The target is a DUF6894 family protein from Mesorhizobium.

Target sequence: MAHGTTSSPPNLGLESLTDSRNNMPRYFLDLYNGDGLTVDREGQVFDTRERLRREAIRILPDIVRDEILEGDRTAITVKVRDENGRQVFEASLVVSSGWCD

Starting nanobody, numbered sequentially along the chain: QVQLQESGGGLVQPGGSLRLSCAASGDYVIPLRSGWYRQSPGKQRELVATIYWPGFTFHVYSVKGRFTISRENAKNAWYLQMNSLKPEDTGVYYCHARGDFDEESWGQGTQVTVSS

The predicted pose of the binder on its target:
């Protein structure tokens, strides 16, 4: 079999995304961590809603793993905005702890 | 396949400064969590600083106020500015990135030596 990947149309689907990445939606993820707010001013492009959801959720455990939790309750929230400033997704992680003696 | 390339290590006197750089190449697109770790002789590798997708940063207590992590997404690169260096900062510094599906990448390390 010669180079069978030439002229293959693996991406010849309906509504093919042949445009540059500049045409993909850009989303902004704001992080609420305790009393702090981090505003995402640069944003990131995502090709699917499923990828956006997955990556927005995954940041929560990353932050918990890297930081020391304070008190008996910690809440970390991500809020995703589109290019028009509208919130389109939200996720939270809450850690509550206490001794049970 | 993602490859991380570090630069900027070296020998410096106490109180001096160094700037480490990490550049990602290959099939890697965007790191969701990027960071720097270090390993001193006889000790385990430890976290130094991280930067996350929205630009949020974390620095361990021992370097807070002296080290600053930063990022240039257009260059797929991140940096560690190290000021007011102390002998206890001596070690091998590794850049680290985690992307989609928990795929992790590490650099080979760059030596930082702080001594008179």
């Amino acid at each position: 079999m010669a180079h069978g990947t030439t002229s293959s149309p693996p991406n010849l689907g309906l509504e093919s995304l042949t445009d540059s990445r500049n045409n993909m939606p850009r989303y902004f993820l704001d992080l609420y961590n305790g009393d702090g707010l981090t505003v995402d001013r640069e944003g990131q492009v995502f090709d699917t809603r499923e990828r956006l959801r997955r990556e927005a959720i995954r940041i929560l455990p990353d932050i918990v793993r890297d930081e020391i939790l304070e008190g008996d309750r910690t809440a970390i929230t991500v809020k995703v905005r589109d290019e028009n400033g509208r919130q389109v997704f939200e996720a939270s992680l809450v850690v509550s702890s206490g001794w049970c003696d | 396949q993602v490859q991380l390339q570090e630069s900027g290590g070296g020998l410096v006197q106490p109180g001096g400064s160094l700037r480490l750089s990490c550049a990602a190449s290959g099939d890697y697109v965007i790191p969701l969590r990027s960071g720097w770790y270090r390993q001193s002789p006889g000790k385990q590798r430890e976290l130094v600083a991280t930067i996350y997708w929205p630009g949020f940063t974390f620095h361990v207590y021992s370097v807070k106020g002296r080290f600053t992590i930063s990022r240039e997404n257009a260059k797929n690169a991140w940096y560690l500015q190290m000021n007011s260096l102390k002998p206890e900062d001596t070690g091998v510094y590794y850049c680290h990135a985690r992307g989609d599906f928990d795929e992790e990448s590490w650099g080979q390390g760059t030596q930082v030596t702080v001594s008179s």

All structures and binding outcomes here are computed, and none has been measured.

## Trial 1: position 102

The binder receives tyrosine in place of CDR3 Asp102, which forms a salt bridge with target Arg58. With this mutation, the binder is predicted to bind about as well as the starting design, which remains the reference. Tyr102 only grazes Arg58, but new contacts with target Glu70 may offset the lost bridge.

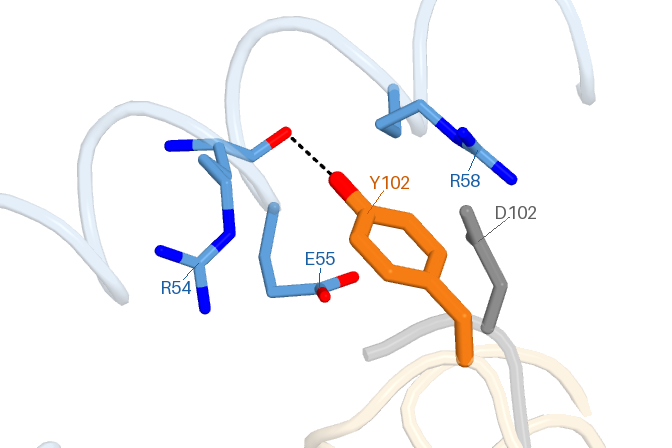
Tyrosine in place of Asp102 near target Arg58, with the old side chain (gray) overlaid on the new (orange) and target residues in blue. The close-ups each come from a single predicted structure, whose polar contacts are dashed; the text goes by what most predictions agree on, which may be fewer bonds.

## Trial 2: positions 32 and 53

Tryptophan in place of CDR1 Leu32, which rests against target Glu55, accompanies phenylalanine in place of CDR2 Trp53, which contacts target Leu29, Gln44, Phe46, Leu52 and Ala56. Modelling suggests better binding, and both mutations enter the reference.

The pose shifts. Trp32 hydrogen-bonds to Glu55 and packs against it and target Ile59, while Phe53 keeps only Gln44. The indole's broad face and NH donor plausibly suit this mixed helical surface, though neither mutation is tested alone.

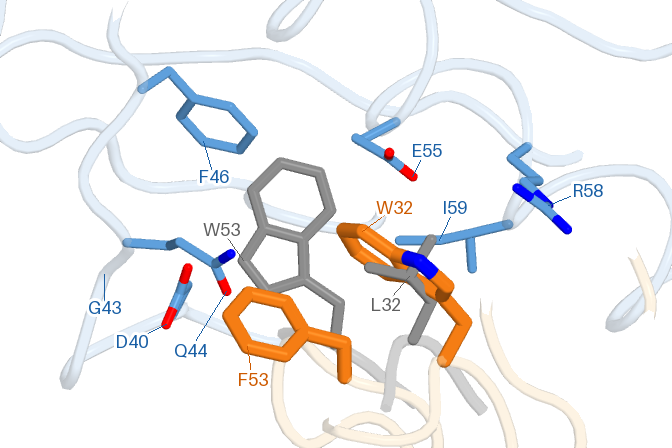
Tryptophan at 32 and phenylalanine at 53, with target Gln44, Phe46, Glu55 and Ile59.

## Trial 3: positions 52 and 99

This trial puts histidine in place of CDR2 Tyr52 and lysine in place of CDR3 Gly99. Tyr52 lies against target Ile59, Asp62 and Ile63 and hydrogen-bonds to Asp66; the Gly99 backbone bonds to target Arg58. The pair is a predicted setback, with no reliable pose. Histidine may cover the isoleucines poorly, or lysine may be repelled by Arg58.

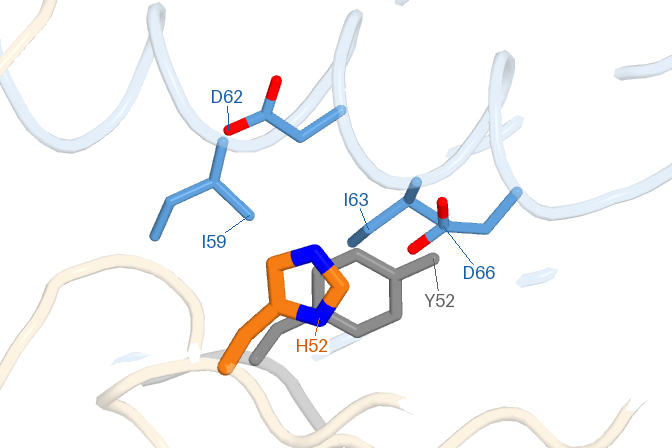
Histidine in place of Tyr52, with target Ile59, Asp62, Ile63 and Asp66.

## Trial 4: positions 50 and 98

Isoleucine in place of CDR2 Thr50, which skims target Asp66, comes with histidine in place of CDR3 Arg98, which pairs with target Asp62. With these mutations, predicted binding is far worse, and the binder cannot be placed confidently. Shorter and mostly neutral, histidine probably cannot keep the salt bridge, although isoleucine may also contribute.

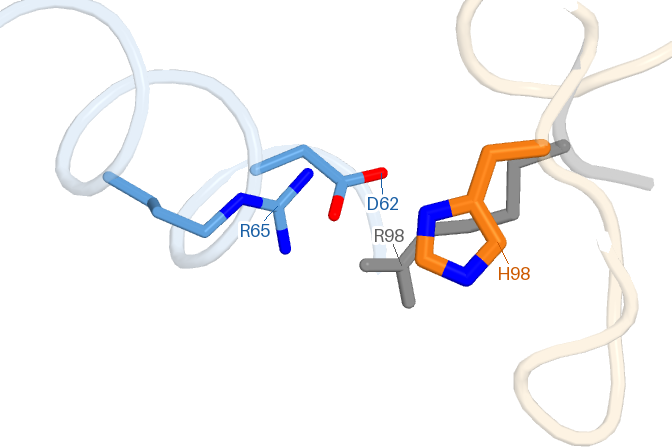
Histidine in place of Arg98, overlaid on the reference pose near target Asp62 and Arg65.

## Trial 5: positions 52 and 98

Phenylalanine in place of Tyr52 removes the hydroxyl at target Asp66, and valine in place of Arg98 removes the charge at target Asp62. Modelling suggests much poorer binding and gives no dependable pose. Losing either polar link to the acidic helix face could be responsible.

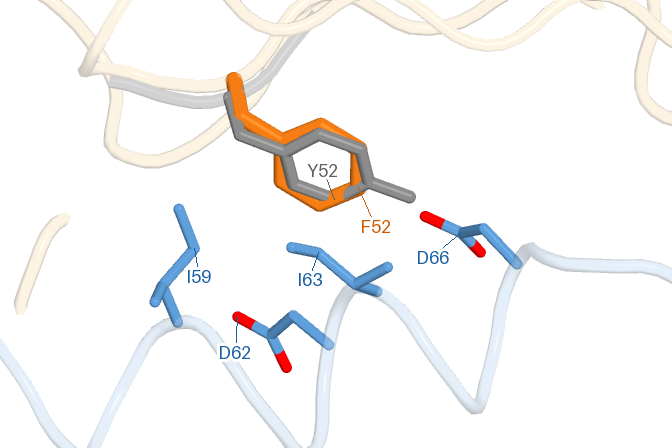
Phenylalanine in place of Tyr52, with target Ile59, Asp62, Ile63 and Asp66.

## Trial 6: position 52

The only mutation is asparagine in place of Tyr52, whose ring covers target Ile59 and Ile63. It is a large predicted setback, and the pose is uncertain. Asparagine can hydrogen-bond, but it likely lacks both the reach and the nonpolar surface of tyrosine.

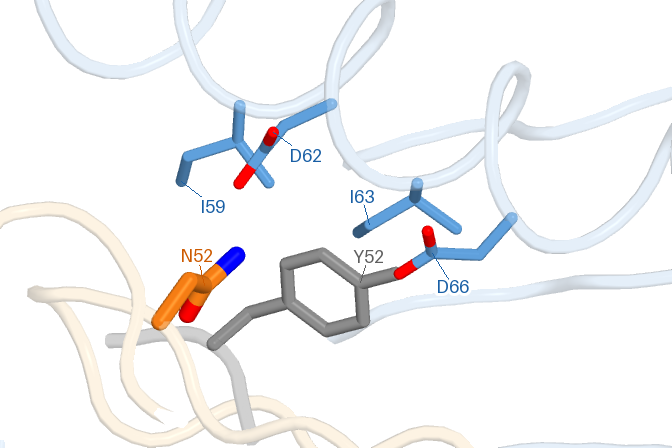
Asparagine in place of Tyr52, with target Ile59, Asp62, Ile63 and Asp66.

## Trial 7: positions 99 and 100

CDR3 receives proline in place of Gly99, a backbone partner of target Arg58, and glutamate in place of Asp100, which bridges to target Arg51 but sits near the like-charged Glu55. With both in place, the binder is expected to bind worse.

Pro99 makes no steady contact. Glu100 bonds to Arg58 through its backbone but stays near Glu55, and the Arg51 bridge disappears, as does that between binder Asp102 and Arg58. These lost charge pairs probably explain the decline.

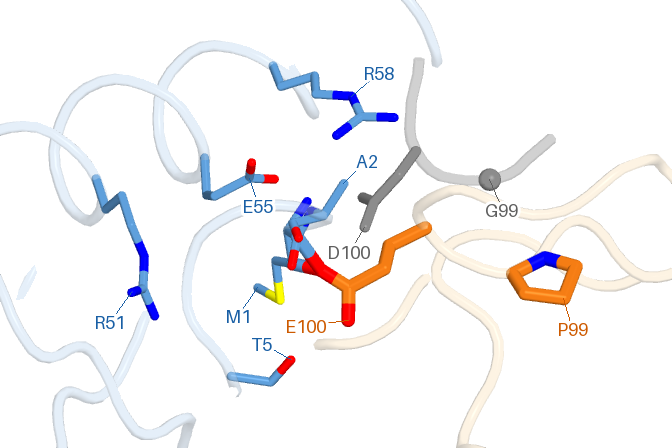
Proline at 99 and glutamate at 100, with target Arg51, Glu55 and Arg58.

## Trial 8: positions 52 and 58

Valine in place of Tyr52, at target Ile59 and Ile63, accompanies leucine in place of CDR2 Phe58, which lies on target Asp66, Glu67 and Glu70. Modelling suggests far weaker binding, without a trustworthy pose. Removing two rings likely leaves too little surface against the helix.

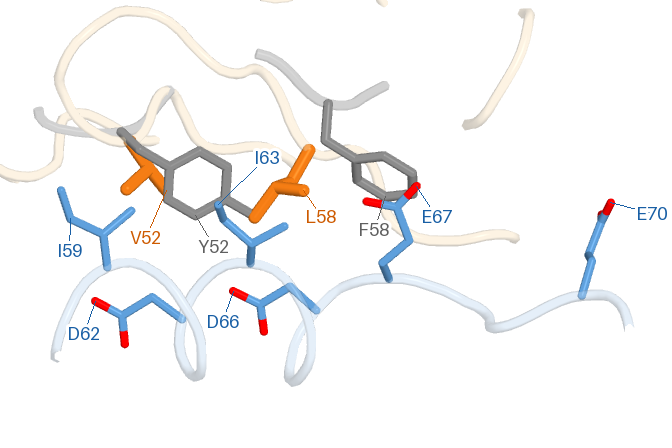
Valine at 52 and leucine at 58, with target Ile59, Ile63, Asp66 and Glu67.

## Trial 9: position 54

CDR2 receives asparagine in place of Pro54, which contacts target Leu31, Asp40 and Ile59. The mutation is a predicted improvement and joins the reference.

Asn54 still touches Asp40 and hydrogen-bonds to the backbone of target Leu29, a link to the strand that proline cannot make and a plausible source of the gain. Binder Trp32 trades packing on target Glu55 for Arg58 and Asp62, and binder Arg33 forms a salt bridge with Asp62. Binder Tyr52 loses its bond to Asp66.

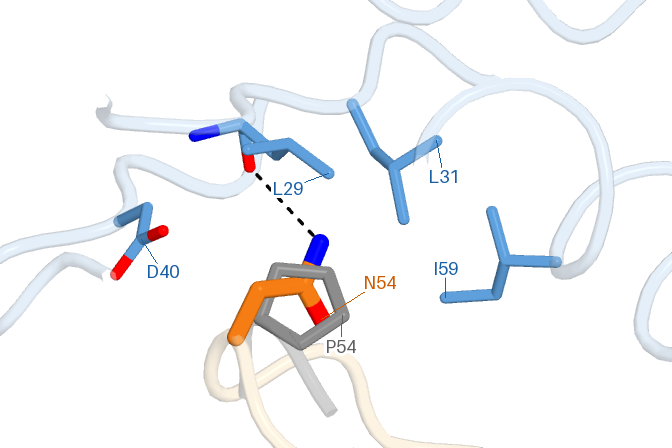
Asparagine in place of Pro54, with target Leu29, Leu31, Asp40 and Ile59.

## Trial 10: position 58

This trial puts arginine in place of binder Phe58, which rests on target Asp66, Glu67 and Glu70. With arginine there, computed binding is far worse and no clear pose emerges. Despite the acidic neighbors, a complementary charge apparently cannot replace the ring's packing.

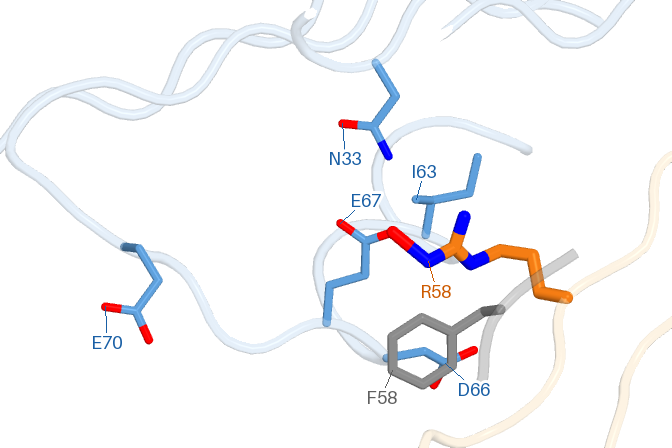
Arginine in place of Phe58, with target Asp66, Glu67 and Glu70.

## Trial 11: positions 56 and 99

Valine in place of CDR2 Phe56, which contacts target Leu31, Asn33, Thr38 and Ile63, comes with serine in place of Gly99, the backbone partner of target Arg58. Modelling suggests much poorer binding and leaves the pose unresolved. Valine may be too short to span the target's strands and helix, though serine's share is unknown.

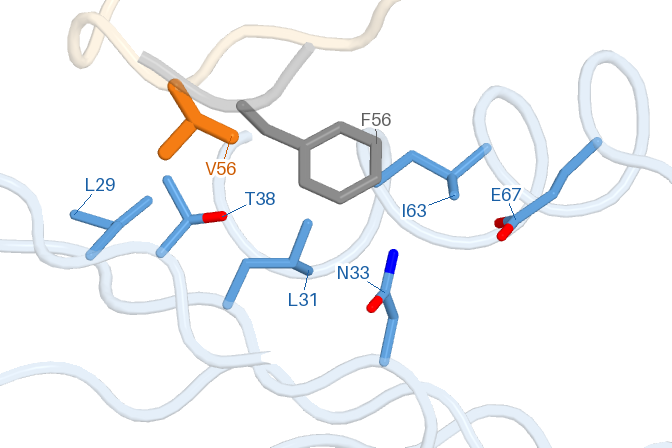
Valine in place of Phe56, with target Leu31, Asn33, Thr38 and Ile63.

## Trial 12: position 58

Leucine in place of binder Phe58, over target Asp66, Glu67 and Glu70, is now tested alone. It is a large predicted setback, with no reliable placement. Hydrophobicity alone seems insufficient, pointing to a need for the flat ring.

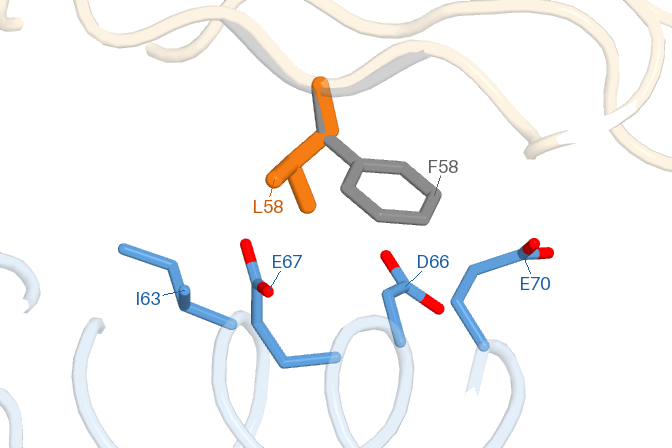
Leucine in place of Phe58, overlaid on the reference pose near target Asp66, Glu67 and Glu70.

## Trial 13: positions 56 and 102

Valine in place of Phe56, at target Leu31 and Ile63, is paired with threonine in place of Asp102, the salt-bridge partner of target Arg58. With these mutations, the binder is predicted to bind far worse and has no settled pose. Trial 1 tolerates losing that bridge and trial 11 shares the valine, so Val56 is the likelier cause.

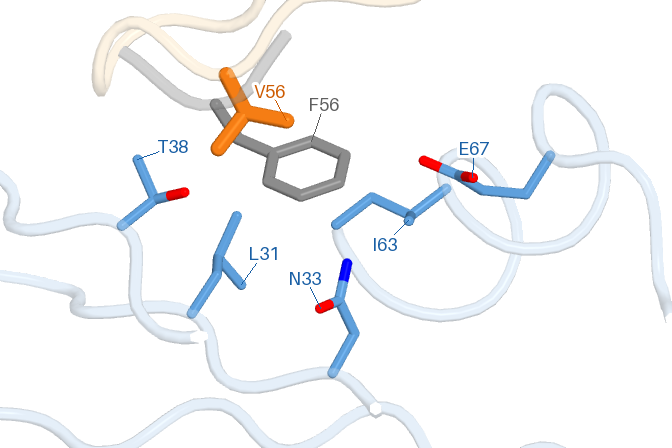
Valine in place of Phe56, with target Leu31, Thr38, Ile63 and Glu67.

## Trial 14: positions 52 and 56

The mutations are leucine in place of Tyr52, now hydrogen-bonded to target Asp62, and proline in place of Phe56. Both old rings touch target Ile63. Modelling suggests far poorer binding, with no credible pose. The pair probably strips the hydrophobic patch of its cover, and proline may also distort CDR2.

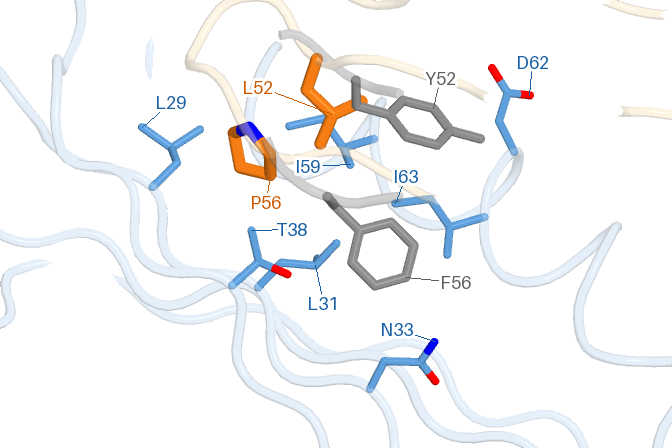
Leucine at 52 and proline at 56, with target Leu31, Ile59, Asp62 and Ile63.

## Trial 15: position 99

The binder receives tyrosine in place of Gly99, whose backbone bonds to target Arg58. The predicted result is a wash, so the reference stands. Tyr99 finds no lasting contact. The binder loses backbone bonds to target Arg58 and Glu70, while framework Asn73 gains packing on target Glu42. Glycine therefore seems dispensable here.

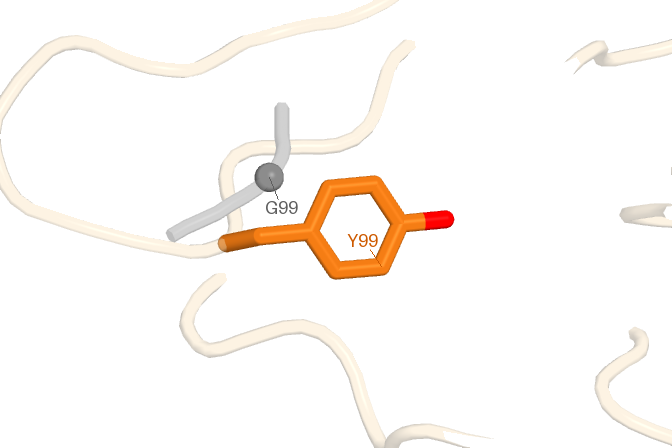
Tyrosine in place of Gly99, with no target residue close enough to be drawn.

## Trial 16: positions 58 and 99

Lysine in place of binder Phe58, on target Asp66, Glu67 and Glu70, accompanies aspartate in place of Gly99, at target Arg58. With both present, expected binding is worse.

Lys58 forms a salt bridge with Glu67 and bonds to the backbone of target Ile63, while Asp99 hardly reaches Arg58. Binder Arg98 loses its bridge to target Asp62. The new polar links apparently do not repay the loss of that bridge and the ring.

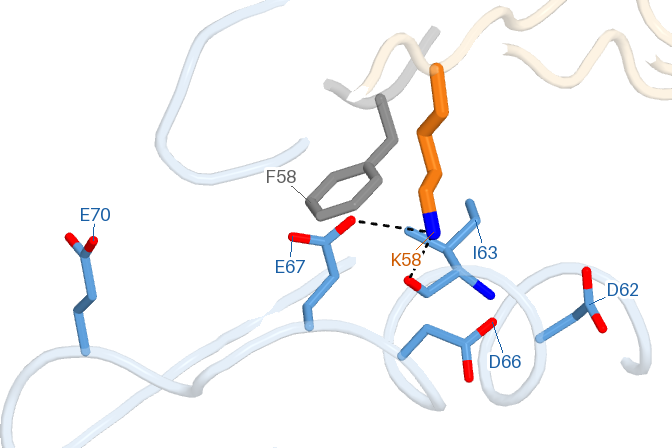
Lysine in place of Phe58, with target Ile63, Asp66, Glu67 and Glu70.

## Trial 17: position 56

This trial puts tyrosine in place of Phe56, which contacts target Leu31, Asn33, Thr38 and Ile63. Modelling suggests better binding, and the mutation is carried forward. Tyr56 keeps all four contacts and adds a hydrogen bond to target Glu67. The hydroxyl likely helps by reaching a polar partner without sacrificing the ring.

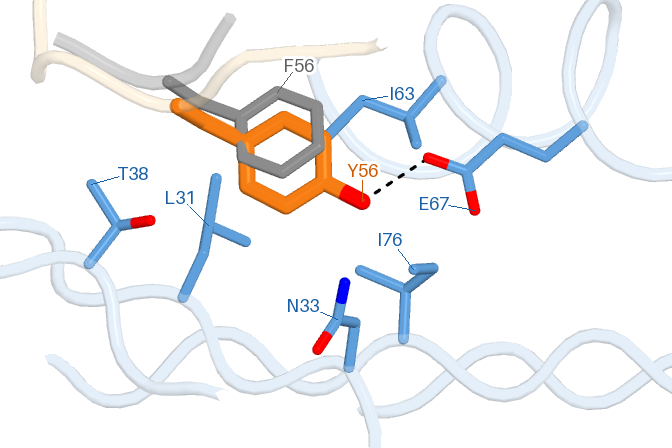
Tyrosine in place of Phe56, with target Leu31, Asn33, Thr38, Ile63 and Glu67.

## Trial 18: positions 100 and 101

CDR3 receives phenylalanine in place of Asp100, whose backbone bonds to target Arg58, and aspartate in place of Phe101, which has no steady target contact. The pair is a predicted improvement, and both mutations are kept.

Phe100 packs against target Phe46 and Glu55, while Asp101 makes no stable contact. Added packing and the removal of a negative charge near Glu55 could explain the gain, although the two mutations are not separated.

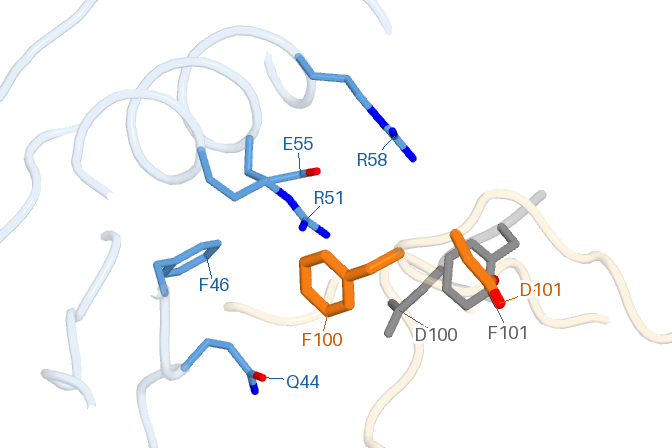
Phenylalanine at 100 and aspartate at 101, with target Phe46, Glu55 and Arg58.

## The resulting design

The best design overall carries Trp32, Phe53, Asn54, Tyr56, Phe100 and Asp101. It has a confidently modelled interface and is predicted to bind far better than the starting nanobody.

Final sequence: QVQLQESGGGLVQPGGSLRLSCAASGDYVIPWRSGWYRQSPGKQRELVATIYFNGYTFHVYSVKGRFTISRENAKNAWYLQMNSLKPEDTGVYYCHARGFDDEESWGQGTQVTVSS

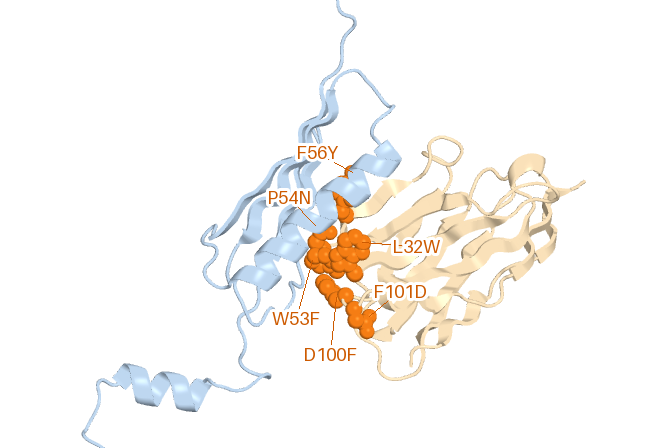
The whole complex, with the target in pale blue, the binder in pale orange and side chains that differ from the start as orange spheres.

## What the target wants

The predictions favor three aromatic residues in CDR2. Binder Tyr52 covers target Ile59 and Ile63 and bonds to Asp62. Tyr56 spans target Leu31, Thr38 and Ile63 and bonds to Asn33 and Glu67. Phe58 lies on target Asp66 and Glu67.

Around this core, they favor asparagine at binder position 54 for the target's Leu29 backbone. Trp32 along the helix, Phe53 at target Leu29 and Gln44, and Phe100 at target Phe46 also fit, though each is supported only as half of a pair. Binder Arg33 pairs with target Asp62, and Arg98 is safer retained, although it is never changed alone. Positions 99 and 102 each accept tyrosine with little predicted effect.

The changes to avoid are replacing Tyr52, putting small side chains at 56, and exchanging the ring at 58 for leucine or a positive charge, however acidic the facing surface.